# Reshaping a minibinder against CheW

Our target is the chemotaxis protein CheW from Bacillota.

Target sequence: MRGRYLTFIVDKQTFGIPIADVVQIVGVQEITEIPELPNYAKGVINLRGSIIPLIDMRIRFHKEEIPYNDRTCIIVTDIGSRSIGLIVEAVDEVTTISDEEISPPPVVSEDYTNKFLTGIGLVNEKIILLIDTRKILLSSDIEKFNEI

Starting minibinder: NDAEDRAVAERLERVLRRARRALRRFPGARRQIRVFIAYGEEKFELGRRAGDSAAELREFVDGFEEFFDEFLRDLQ

Co-folded model of the target and the binder:
Amino acid sequence: MRGRYLTFIVDKQTFGIPIADVVQIVGVQEITEIPELPNYAKGVINLRGSIIPLIDMRIRFHKEEIPYNDRTCIIVTDIGSRSIGLIVEAVDEVTTISDEEISPPPVVSEDYTNKFLTGIGLVNEKIILLIDTRKILLSSDIEKFNEI
Amino acid sequence: NDAEDRAVAERLERVLRRARRALRRFPGARRQIRVFIAYGEEKFELGRRAGDSAAELREFVDGFEEFFDEFLRDLQ
């Protein structure tokens, strides 16, 4: 659990993923819509010959969509079975988070999206929501992504 | 292969030097440029420690440079 994290901003909240899971960071590109994908999937991009599904992290976290701009980033992330792109409002920092700085996520409900967190980092009084990259895609939607 | 590894590392360093100079040119993007620098350094070191070949490391540096150059162009 100790390691280096890339942190990013979604709706004024700070999230983190292990930097080892980050394949590439790119800017917003023209997105090819795929009608059969879930609402939180904006479509795909072609990155060096690979088709990368894009996940709008505001929509994934049940926030209202906002327009993309020059600060919007796509974090290409290895989720174990494939790579996906996370659309985020801004990158924040690369930082070390030790085990002592990580608490378990709060147990609110079995139906809540807290199941995608591995923990909550508290670094210099800053709260960082740590994401399990393997849980970003909803399990009920996996088959829809397998077709691309 | 030590010579190839060294050449790729020197190429990354040249890209990073350009990125550090960009901090002065684009003060409004300093935070993001610093993240890109840290990301580049960390991913290269992770790849090197994992035993990535010089070709694999070069491919990373190529993609990193291309991305960074596109990012800078979008700031203008």

Every structure and binding effect here is computed rather than measured, so any of them may be mistaken.

## K43Q

We begin with K43Q, in the binder's second helix, and this mutant is predicted to bind more weakly than the starting design, our first baseline. Lys43 rests against the target's Ile19 and hydrogen-bonds to the backbone of Ala20 and Val22. With glutamine, no reliable bound arrangement emerges. Perhaps those backbone carbonyls prefer lysine's long reach and positive charge. We keep the lysine.

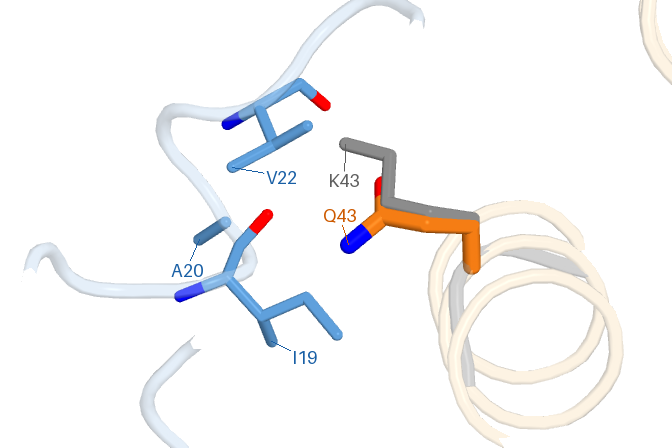
K43Q laid onto the baseline's pose, with the old side chain gray, the new one orange, and target residues Ile19, Ala20 and Val22 blue. These views use one predicted model apiece and draw its polar contacts as dashes; a bond that most other predictions lack is treated as absent in the text.

## V35M

Next comes V35M, in the same helix, which is predicted to bind much more tightly. Val35 lies against Val91 and Glu93 on a target strand, and methionine adds Asp92. A longer, flexible side chain plausibly follows this surface better. Other contacts shift too: the binder's Tyr39 and Lys43 gain hydrogen bonds to the target backbone, while Arg31 loses one and Tyr39 leaves the target's Ile19 and Val22. This becomes the baseline.

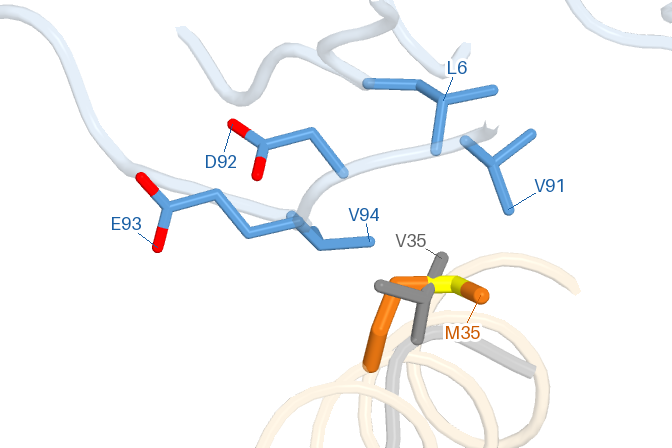
V35M beside the target's Leu6 and Val91 through Val94.

## E42D

With E42D, further along that helix, the mutant is predicted to bind more tightly. Glu42 lies against the target's Arg4 and Ile19, forming a salt bridge with the arginine. Aspartate keeps that bridge but nestles against the target's Met1 instead, as do the binder's Glu45 and Leu46. The shorter acid may let this part of the helix settle closer. We carry it forward.

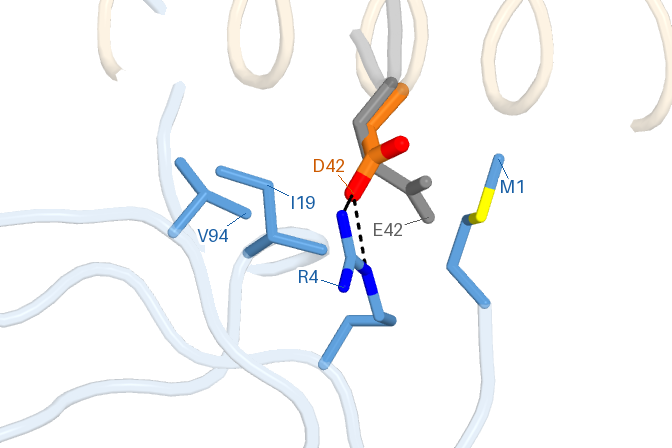
E42D with target residues Met1, Arg4, Ile19 and Val94.

## R49V

R49V, late in the second helix, is predicted to bind far more weakly. Arg49 has no lasting contact with the target, yet the valine mutant cannot be placed with confidence. The contacts don't explain this, although valine's branching suits helices poorly and might unsettle the binder itself. Arg49 stays.

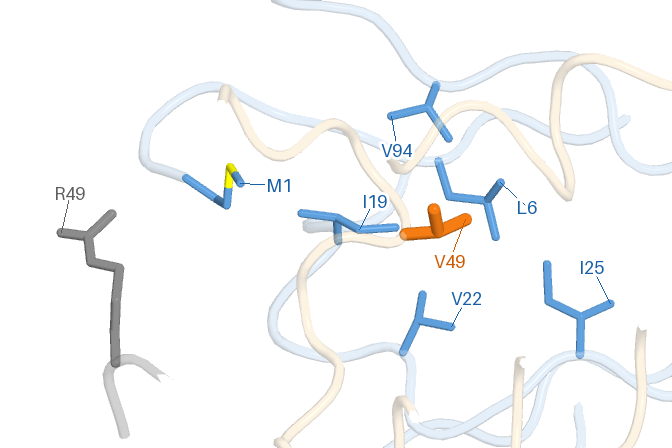
R49V superimposed on the baseline's pose, with target residues including Met1, Leu6 and Ile19.

## M35V, F67Y and E70Q

Now we combine M35V with two third-helix replacements, F67Y and E70Q. The mutant is predicted to bind much more weakly. Valine gives up methionine's contacts with the target's Leu6 and Asp92. At binder position 67, the ring trades the target's Ile25 and Cys73 for Gln24, keeping Val26. Glu70 only grazes the target's Gly27, and glutamine has no stable partner. The binder's Arg31 also loses a salt bridge to the target's Glu93. We cannot single out a cause, and we keep none of the three.

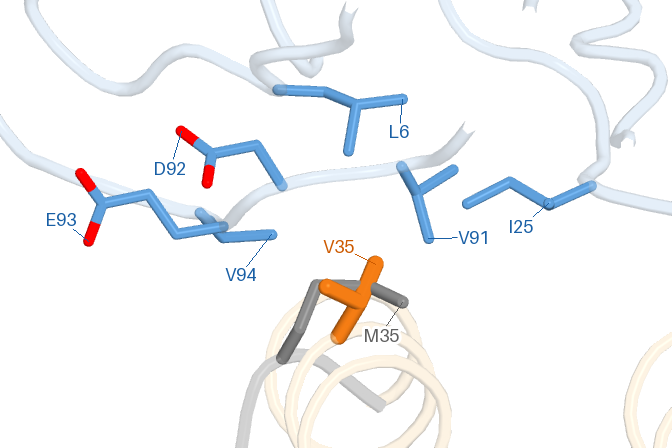
M35V among the target's Leu6, Ile25 and Val91 through Val94.

## M35P

Take M35P on its own, and the prediction is for far weaker binding. Proline still touches the target's Val91, Asp92 and Glu93, but misses Leu6, and the binder's Arg31 again loses its bridge to Glu93. Proline lacks the backbone NH that a helix needs, so distortion is a likely explanation. The baseline stands.

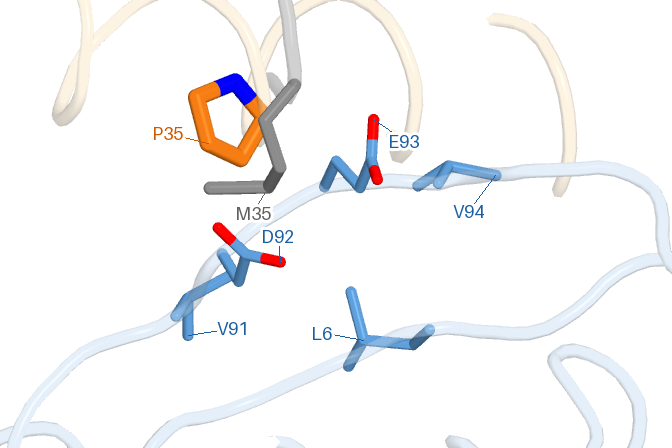
M35P facing target residues Leu6, Val91, Asp92 and Glu93.

## M35V, Y39F and F67Y

Here M35V and F67Y come with Y39F, and the combination is predicted to bind more tightly. Valine again touches only the target's Val91 and Glu93. Phe39 cannot make tyrosine's hydrogen bond to the backbone of target Ile25, but it covers Val22 as well as Gln24 and Ile25. Tyr67 leaves the target's Ile25 and Cys73 and spreads across Gln24, Val26, Leu47 and Arg48. Meanwhile, the binder's Glu59 gains a salt bridge to Arg48, and its Phe60 meets Gln24.

Compare this with the earlier combination: we have Y39F in place of E70Q. Removing the hydroxyl may help, keeping Glu70 may help, or both. All three replacements enter the baseline.

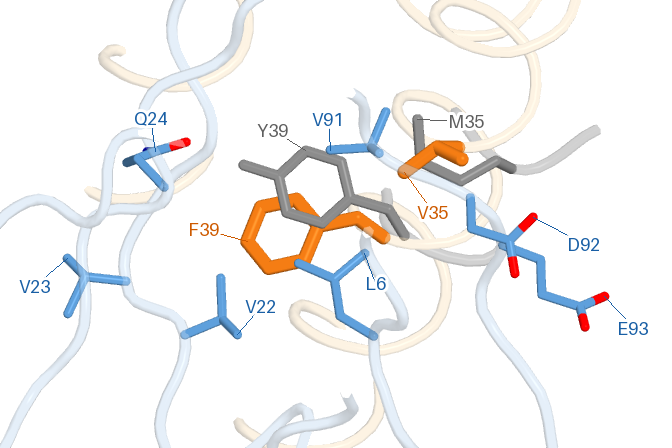
Y39F and M35V with the target's Leu6, Val22 through Gln24, and Val91 through Glu93.

## F60I

Moving to the third helix, F60I is predicted to bind much more weakly. Phe60 lies against the target's Gln24 and hydrogen-bonds to it through its own backbone. Isoleucine holds neither contact, and the bridge from binder Glu59 to target Arg48 disappears. The flat ring may be what positions this stretch of helix, so a side-chain change can cost a backbone interaction. We retain Phe60.

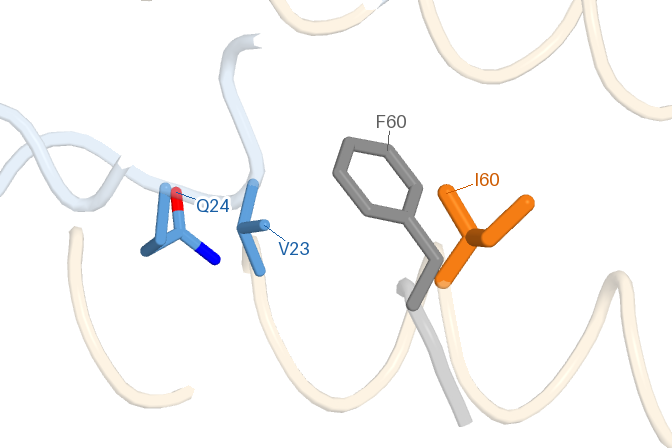
F60I next to the target's Val23 and Gln24.

## Y67K

For Y67K, in the same helix, we again have a mutant predicted to bind far more weakly. Tyr67 covers the target's Gln24, Val26, Leu47 and Arg48, whereas lysine yields no trustworthy pose. Losing a broad ring and bringing a positive charge near Arg48 could both hurt. The tyrosine remains.

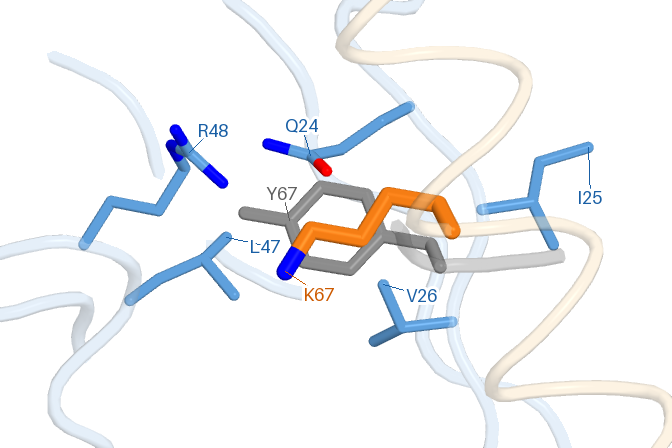
Y67K with target residues Gln24, Ile25, Val26, Leu47 and Arg48.

## V35I, E59G and E66L

Together, V35I, E59G and E66L are predicted to bind much more weakly. Isoleucine adds the target's Asp92 to valine's contacts, while the binder's Arg31 stops nestling against that aspartate. In the third helix, Glu59 and Glu66 each form a salt bridge with the target's Arg48. Glycine hardly reaches it, and leucine touches it without offering a charge. The lost pairing is a reasonable suspect, as is glycine's tendency to loosen helices, but the effects cannot be separated. We set this mutant aside.

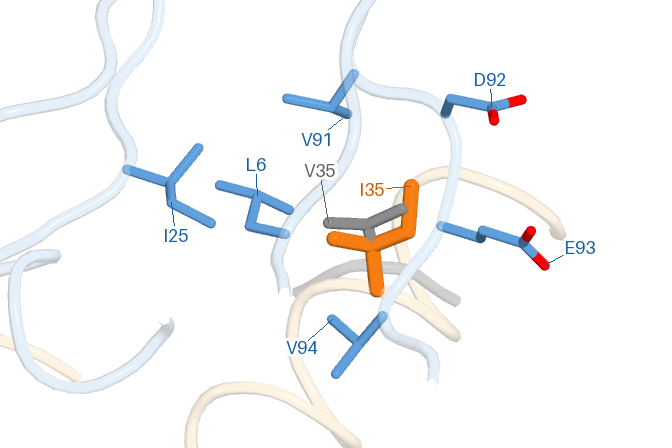
V35I near the target's Leu6, Ile25 and Val91 through Val94.

## L46F

Back in the second helix, L46F is predicted to bind more weakly. Leu46 touches the target's Met1 and Ala20, and phenylalanine keeps only Ala20. Elsewhere, binder Phe36 gains contact with target Ile25, but binder Glu59 loses its bridge to Arg48. The rigid ring seems to fit less well here and may shift the binder. Leucine stays.

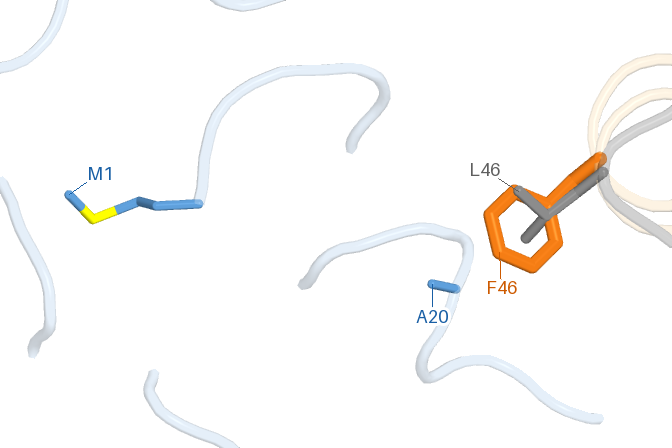
L46F alongside target residues Met1 and Ala20.

## F60Y

F60Y adds just a hydroxyl, and the mutant is predicted to bind far more weakly. Tyrosine only brushes the target's Gln24, losing phenylalanine's close contact and backbone hydrogen bond. The binder's Gln32 and Phe36 pick up the target's Val91 and Ile25, respectively, apparently without compensating. Taken with isoleucine, this suggests the site is particular about both shape and polarity. The baseline is unchanged.

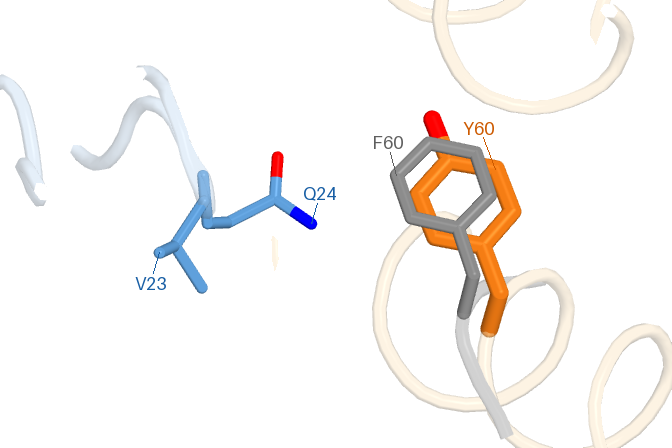
F60Y with the target's Val23 and Gln24.

## K43M

We return to position 43 with K43M, predicted to bind much more weakly. Lys43 donates hydrogen bonds to the backbone of the target's Ala20 and Val22. Methionine is similarly long but cannot donate them, and no dependable pose is found. Since neutral glutamine also falls short, the charged tip probably matters. We stay with lysine.

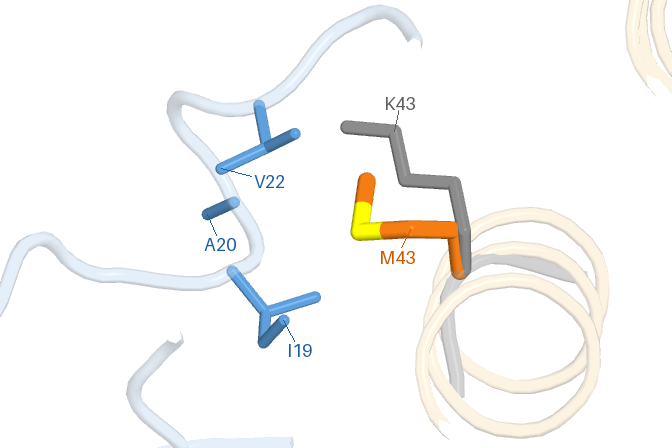
K43M overlaid on the baseline's pose, near target residues Ile19, Ala20 and Val22.

## R31A, A38L and E45D

R31A, A38L and E45D all fall in the second helix, and this mutant is predicted to bind far more weakly. In the baseline, Arg31 forms a salt bridge with the target's Asp92, Ala38 sits against its Val94, and Glu45 touches its Met1. The mutant's placement is too uncertain to read new contacts. A missing charge, crowding by leucine or a shortened acid could each contribute. None is kept.

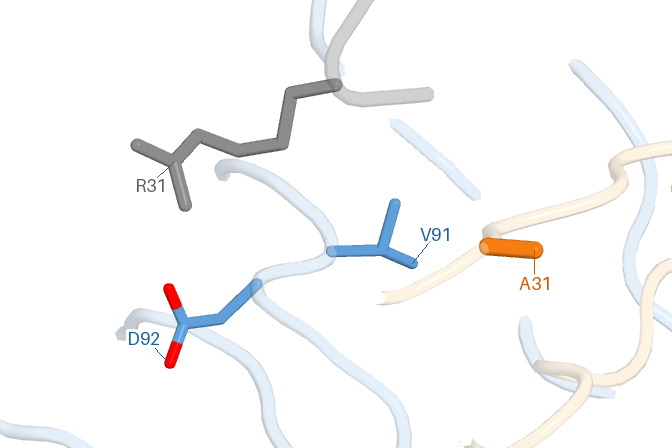
R31A laid onto the baseline's pose, beside the target's Val91 and Asp92.

## F39W

Enlarging the ring with F39W gives a mutant predicted to bind much more weakly. Tryptophan keeps phenylalanine's contacts with the target's Val22, Gln24 and Ile25, and adds Ile19 and Val23. But look at the binder's third helix: Phe60 loses its hold on Gln24, and Glu59 its bridge to Arg48. The bigger ring may gain local contact by pushing that helix away. Phe39 remains.

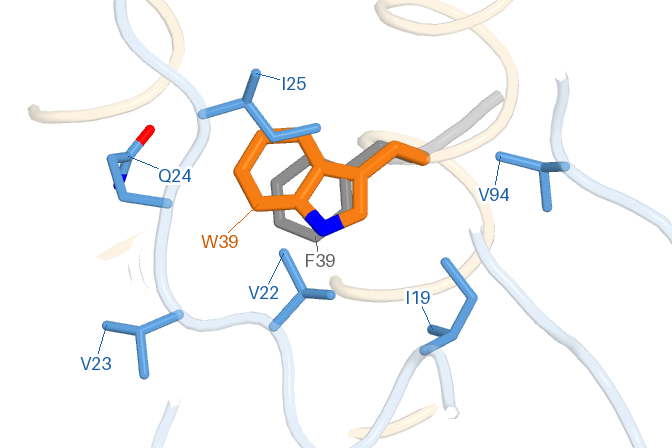
F39W amid the target's Ile19, Val22 through Ile25, and Val94.

## Q32E, K43E and E70R

The mutant carrying Q32E, K43E and E70R is predicted to bind far more weakly. In the baseline, binder Gln32 skims the target's Asp70, Arg71 and Val91, and binder Glu70 skims its Gln29. After these charge changes, no convincing pose appears. Glutamate cannot supply Lys43's hydrogen bonds to the target backbone, which fits the other results at that position, but the accompanying replacements may also contribute. We keep the baseline.

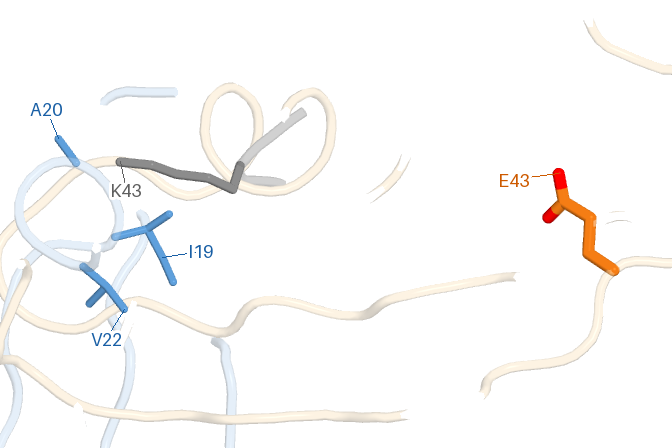
K43E superimposed on the baseline's pose, with target residues Ile19, Ala20 and Val22.

## The resulting design

The best design overall comes from the M35V, Y39F and F67Y mutant. With position 35 back at valine, it differs from the start by Y39F, E42D and F67Y. It is predicted to bind much more tightly than the starting design, with a confidently modelled interface.

Final sequence: NDAEDRAVAERLERVLRRARRALRRFPGARRQIRVFIAFGEDKFELGRRAGDSAAELREFVDGFEEYFDEFLRDLQ

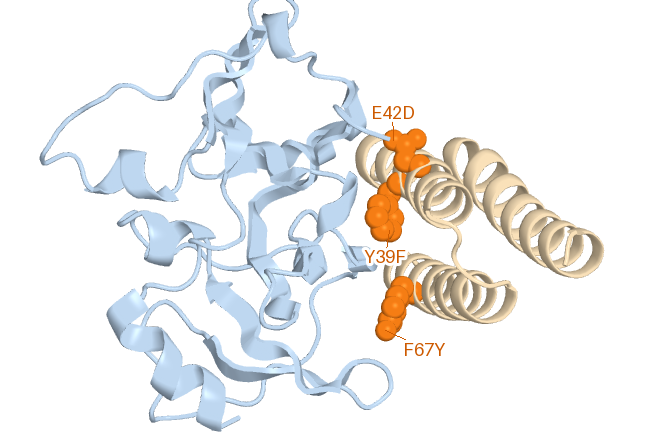
The whole final complex, with the target pale blue, the binder pale orange, and side chains that differ from the start as orange spheres.

## What CheW wants from a binder

So what do the predictions favor? Around the target's Val22 to Val26, they favor aromatic rings: Phe39, Phe60 and Tyr67 on the binder, though the choices at 39 and 67 are only supported in combination. Along the target's Val91 to Val94, the design uses nonpolar Val35 and Ala38. Methionine beats valine at binder position 35 when changed alone, and remains untested with the final rings. Leucine suits binder position 46, against the target's Met1 and Ala20.

Around this core, the predictions favor well-placed charges: binder Lys43 at the backbone of Ala20 and Val22, and the short Asp42 at the target's Arg4. The design also pairs Arg31 with the target's Asp92, and Glu59 and Glu66 with its Arg48, although none of these is changed alone.

They argue against replacing binder Lys43, Phe60 or the outlying Arg49, and against proline at 35, lysine at 67 and bulkier side chains at 39 and 46. Added contact at one position appears to help only if both binder helices stay seated on the target.